# Side-chain choices in a minibinder for a hemerythrin-like protein

The target is a hemerythrin-like domain-containing protein from Chloroflexota.

Target sequence: METVTSSAESTAVEDRVVGPLRAVRRPLHEGLMNLQAAAEAVTSAEPALAFKALDRALAFLQRTFLPACEAEEFTLFIAVDGVYGATGAVAVMRAQHQVMVEMAGDLEKVVAAAKQANDPAAFAKFLHPLLFGLYGLARGHLESEDAAYLTILDEHLSESQVGVIVDNLDRIASARRAPAR

The site comprises two helical stretches and the loop between them. It offers a nonpolar patch (V110, A113, A117, A122, F123 and F126) alongside polar and charged residues, including D106, K109, Q116, N118, D119 and K125.

The binder has 74 residues and meets this site with helices 3 and 4.

Starting sequence: SKRRVIKELLKNPEFREKNESLRKKLKKLGVDMEELDDFKEEIAEKMKKQGKSLEEIFEAIILYTYYSLKSASQ

Predicted structure:
Amino acid sequence: METVTSSAESTAVEDRVVGPLRAVRRPLHEGLMNLQAAAEAVTSAEPALAFKALDRALAFLQRTFLPACEAEEFTLFIAVDGVYGATGAVAVMRAQHQVMVEMAGDLEKVVAAAKQANDPAAFAKFLHPLLFGLYGLARGHLESEDAAYLTILDEHLSESQVGVIVDNLDRIASARRAPAR
Amino acid sequence: SKRRVIKELLKNPEFREKNESLRKKLKKLGVDMEELDDFKEEIAEKMKKQGKSLEEIFEAIILYTYYSLKSASQ
């Protein structure tokens, strides 16, 4: 009878080549907490602190998240379509990008309205659906890309091809970043 | 007394026109107009205490009413 050494070691399935691609996406996943923090601050913090949290959430969306989404359309999505040999495989994800762009624009306008009133809590009923909606959609979007797209690319691409995607994601997202105000 | 700042804003024809246009649409959607008007006055009174001008209060109240309509329309 075999002697079993207790092993608490969890061995995750190692990526073959997409590890660097997952790594550069980590800030997108982590940055979503800015949306939740802003939603909390709107109703629980002093107005000045709530507006700082809202500004951080908007900055994350406009300077980090949405530029990365646009970069995906020229890089990640092209590679996914190439592996499938057909167009339309990424159509739902492109549609989600458009919805998130529209919701982020709406959020910017509602934040400006809340600032006009100097009253973020009064506008919570308009801010919360946008903040929680964006959080849910963006989280589901990133997790779907991780589960489906990164997995299929890991199966079909070389390390060099993934490196090109990573480099182009960074280059294109940087070029699309909104200027700091 | 009740809705004092909003009544003052209603003396301005532009506010009256914009406010009534939005209110008609909100009424058709079944929004509780008494609750809406009470909340608008609460915002307006807070802004007045902060020293905001009637023009600034005008704009904030119209934006609040507009987003109430947009929210109710979804």

All structures and outcomes here are computed predictions, and real binding may differ. Each trial makes a mutation in the template, meaning the best design so far.

Trial 1. Y67M replaces a helix 4 tyrosine that rests against the target's V110, A113 and F126. With Y67M, predicted binding comes out weaker than for the template. Methionine keeps V110 and F126 and reaches D106, but leaves A113. Contacts shift elsewhere too, with binder A60 losing target Q116 and A117, so the ring may help to seat this version of the binder.

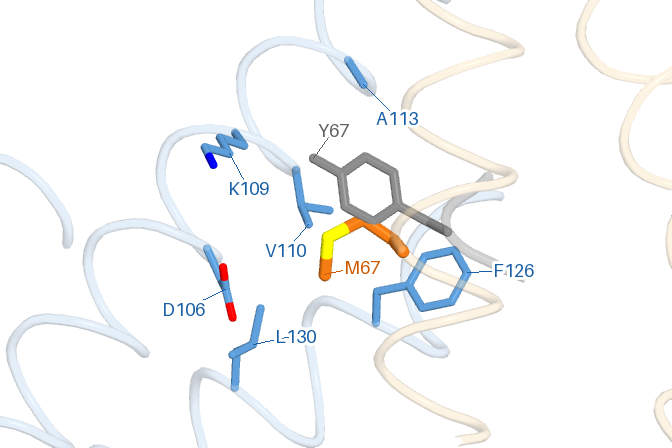
Y67M near target D106, V110, A113 and F126, with the old side chain gray, the new one orange and target residues blue. Throughout, dashed lines are the polar contacts of just the one model drawn; a bond that most other predictions lack is treated as absent in the text.

Trial 2. M47A shortens a helix 3 methionine that touches target A117. Modelled binding with M47A worsens sharply. No reliable bound arrangement emerges, perhaps because alanine is too short to supply the nonpolar contact.

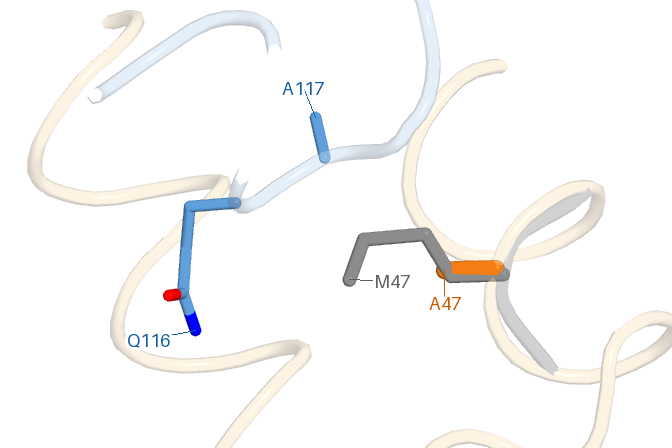
M47A, overlaid on the template's pose, with target Q116 and A117.

Trial 3. L63Y puts an aromatic ring in place of a helix 4 leucine that lies against target A113 and Q116. From what the model says, L63Y likely diminishes binding greatly. The binder cannot be placed with confidence. A plausible reason is that the longer, rigid tyrosine does not fit where the helices meet.

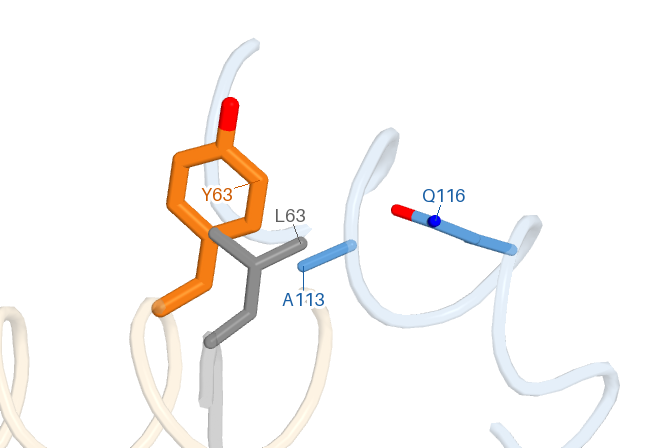
L63Y beside target A113 and Q116.

Trial 4. S68I exchanges a helix 4 serine, which touches target F126, for a branched nonpolar residue. Our model suggests that S68I severely hinders recognition of the target. There is no dependable complex to inspect, although bulk so near the backbone could crowd F126.

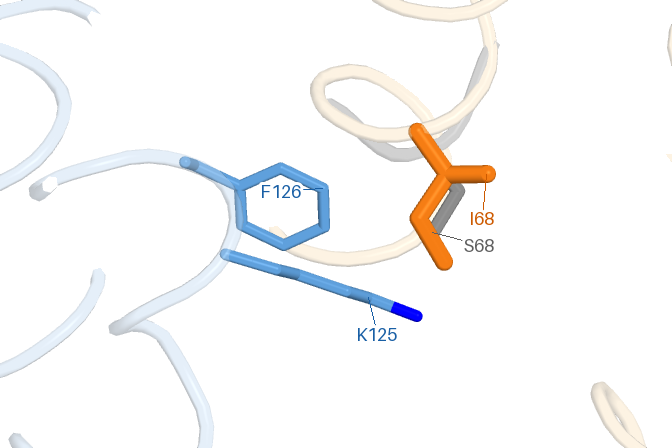
S68I, overlaid on the template's pose, with target K125 and F126.

Trial 5. Y64D replaces a helix 4 tyrosine that nestles among target F123, K125 and F126 and hydrogen-bonds to K125. With Y64D, computed binding comes out far weaker than for the template. The binder's placement becomes uncertain. Although aspartate could in principle pair with the lysine, it probably cannot stand in for a ring beside two phenylalanines.

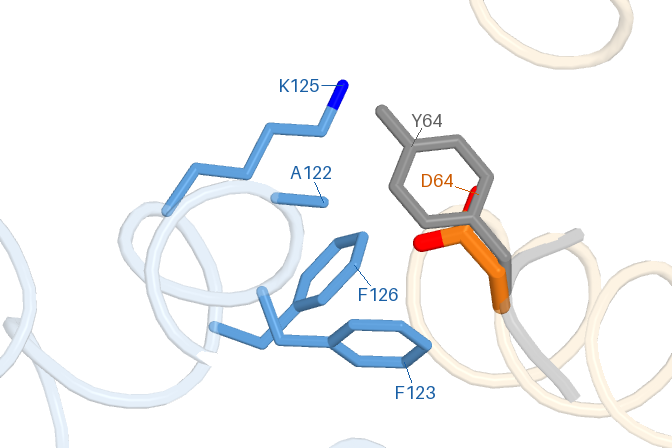
Y64D, overlaid on the template's pose, with target F123, K125 and F126.

Trial 6. Q50S shortens a helix 3 glutamine that hydrogen-bonds to N118 in the target's loop. Predicted binding with Q50S worsens greatly. The model finds no convincing complex. Serine is also polar, but it may lack the reach to bond with the loop.

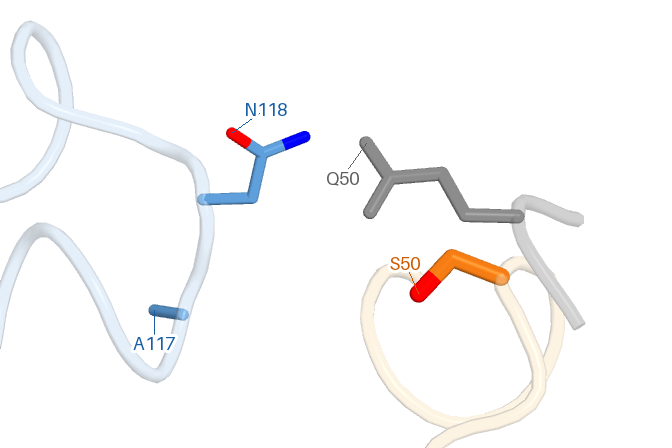
Q50S near target A117 and N118.

Trial 7. S68A removes the hydroxyl from the serine that touches target F126. According to the model, S68A likely diminishes binding by a wide margin. No trustworthy placement results, and the contacts do not explain why: alanine suits helices, and the serine shows no hydrogen bond to the target. The starting design is still the template.

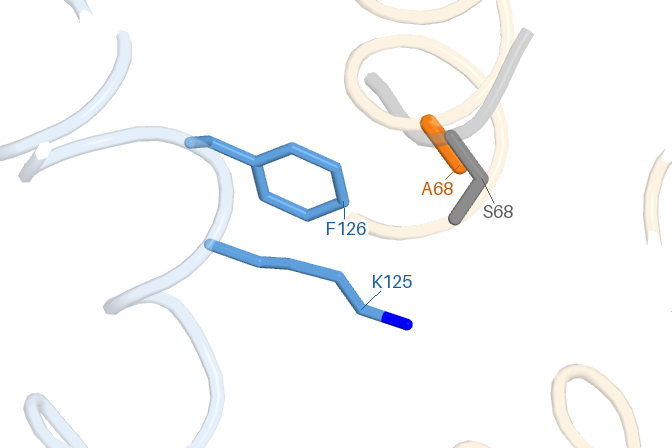
S68A beside target K125 and F126.

Trial 8. A60V enlarges a helix 4 alanine that contacts target Q116 and A117. Our model suggests that A60V greatly enhances recognition of the target, and the variant becomes the template. Valine keeps Q116 and trades A117 for F123. Binder Q50 and K52 gain hydrogen bonds to the target backbone at A117 and Q116, respectively, while binder L63 reaches K109 and binder S71 leaves F126. The added methyl groups probably fill space beside F123 and settle the neighboring interface.

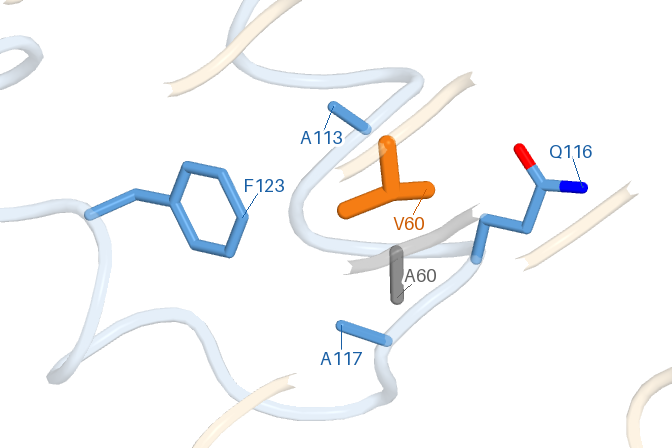
A60V among target A113, Q116, A117 and F123.

Trial 9. Y67M is now made with V60 present, where the tyrosine hydrogen-bonds to target D106 and lies against D106, K109, V110 and F126. With Y67M, predicted binding comes out stronger than for the template, and the mutation is kept. Methionine retains just the nonpolar partners, V110 and F126, while binder K70 gains packing against D106. The reversal from trial 1 shows that a mutation's effect depends on its background. Once V60 seats the helix, a flexible nonpolar chain may fit better than the ring.

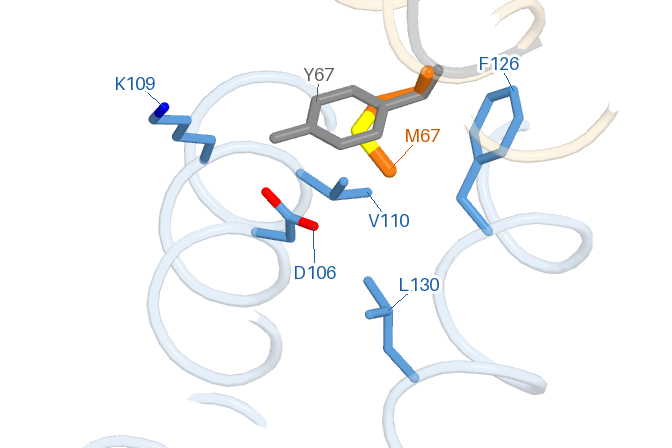
Y67M near target D106, K109, V110 and F126.

Trial 10. S68L puts leucine in place of the serine, which still touches target F126. Computed binding with S68L worsens. Leucine also meets F126, and binder M67 reaches D106, but binder I43 loses target A122 and F123. The extra bulk may ease part of helix 3 away from the site.

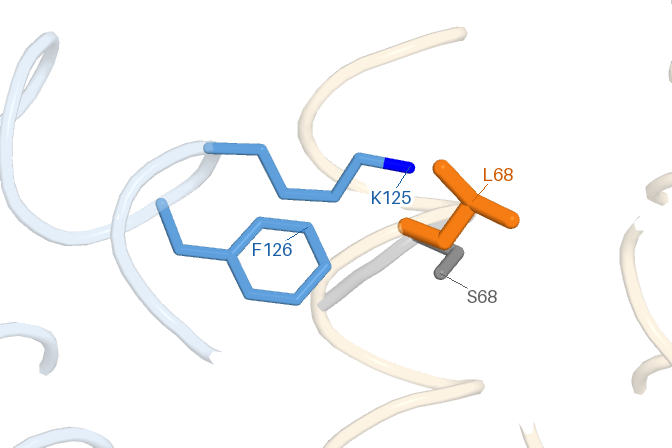
S68L beside target K125 and F126.

Trial 11. Y64W enlarges the aromatic residue that sits among target F123, K125 and F126 and hydrogen-bonds to K125. From what the model says, Y64W likely diminishes binding severely. Tryptophan keeps both phenylalanines but loses K125 entirely, and binder I43 parts from A122 and F123. Together with Y64D, this suggests that the site suits tyrosine's particular size and shape.

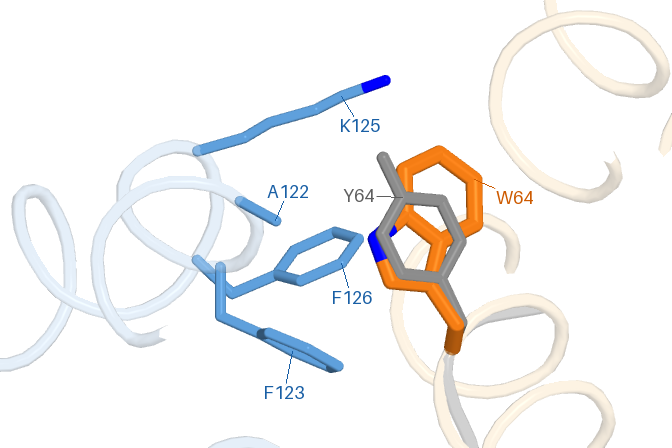
Y64W among target A122, F123, K125 and F126.

Trial 12. K46R changes a helix 3 lysine that both rests on target D119 and forms a salt bridge with it. Our model suggests that K46R hinders recognition of the target. Arginine preserves the salt bridge but not the packing, and binder I43 loses target F123. Its broader charged tip may fit less snugly against the loop.

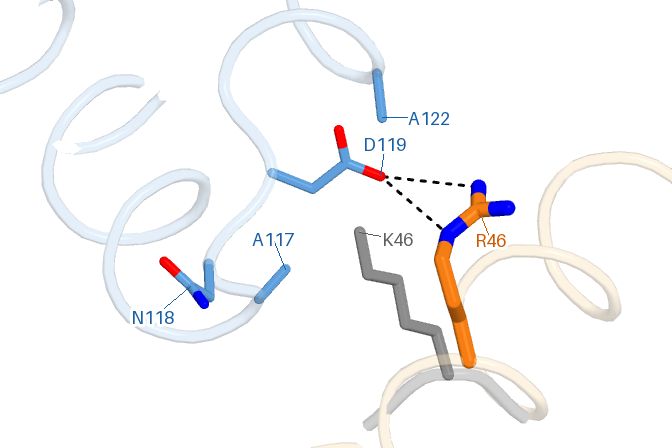
K46R near target N118, D119 and A122.

Trial 13. K46I removes the charge from the same partner of target D119. With K46I, expected binding comes out far weaker than for the template. No bound geometry is predicted with confidence. Isoleucine cannot form the salt bridge, which may explain why it costs more than arginine does.

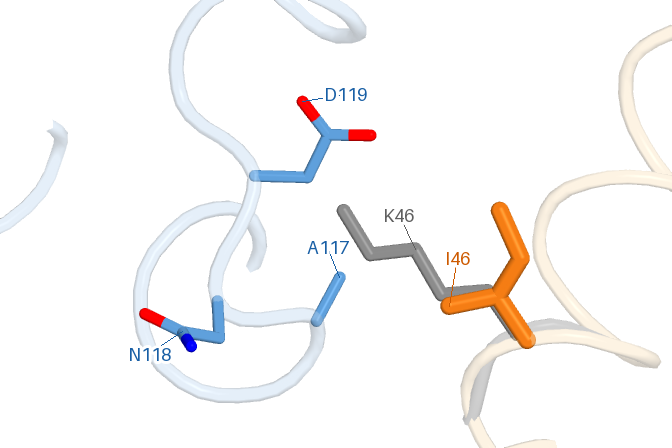
K46I, overlaid on the template's pose, with target A117, N118 and D119.

Trial 14. F39E puts an acid in place of a helix 3 phenylalanine that only grazes target K125. Modelled binding with F39E improves, and the mutation joins the template. Glutamate forms a salt bridge with K125 while the other contacts stay as they are, so the gain probably comes from pairing the charges.

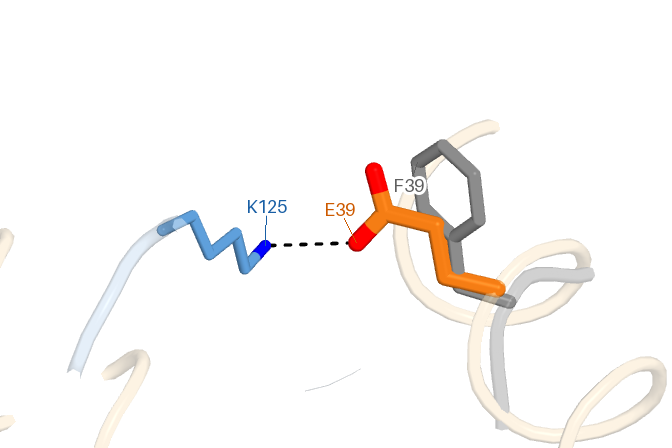
F39E beside target K125.

Trial 15. M47F replaces the methionine that now lies against target Q116 and A117. By the model's account, M47F likely diminishes binding. Phenylalanine keeps both partners, and binder M67 reaches D106, but binder I43 loses A122 and binder V60 loses A113 and Q116. Taken with M47A, this suggests that the position needs length without the rigid bulk of a ring.

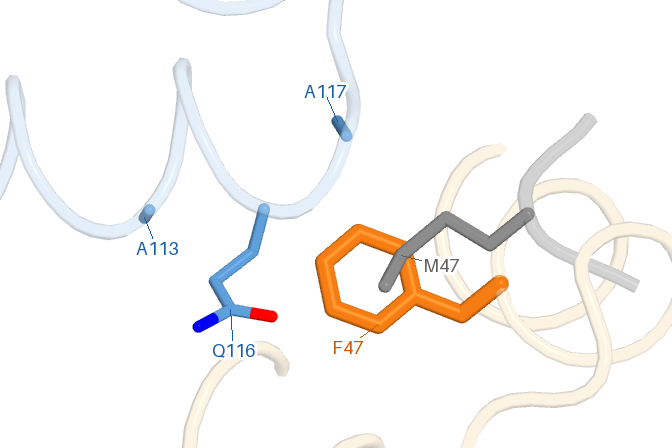
M47F near target A113, Q116 and A117.

The best design overall carries F39E, A60V and Y67M. It is predicted to bind far better than the start, and its interface is modelled with confidence.

Final sequence: SKRRVIKELLKNPEFREKNESLRKKLKKLGVDMEELDDEKEEIAEKMKKQGKSLEEIFEVIILYTYMSLKSASQ

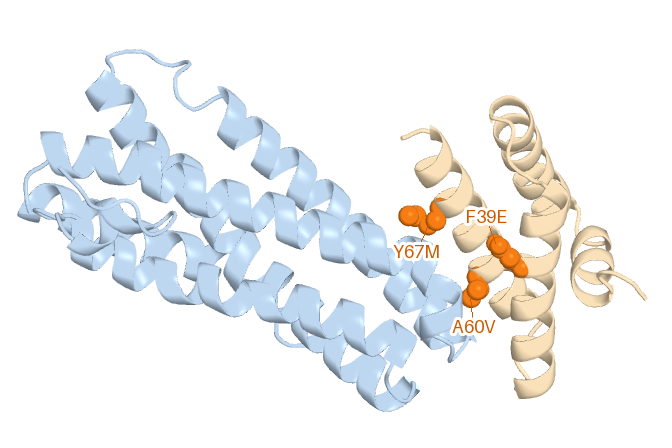
The final complex, with the target pale blue, the binder pale orange and the side chains from F39E, A60V and Y67M as orange spheres.

For this target, the predictions favor closely fitted side chains over the nonpolar patch. On binder helix 4, these are valine at 60 against A113 and F123, leucine at 63 against K109 and A113, and tyrosine at 64 among F123, K125 and F126. Serine is preferred at 68, and methionine suits 67 once V60 is present. Helix 3 adds I43 against target A122 and F123, and the flexible M47 against Q116 and A117.

Around this core, the predictions favor matched charges: binder E39 with target K125, K46 with D119, and K70 with E102 and D106. Long polar side chains at binder positions 50 and 52 reach the target backbone. The changes they disfavor are shortening 47 or 50, placing rings at 47 or 63, swapping Y64 for an acid or a larger ring, making 68 nonpolar, and replacing K46, even with arginine.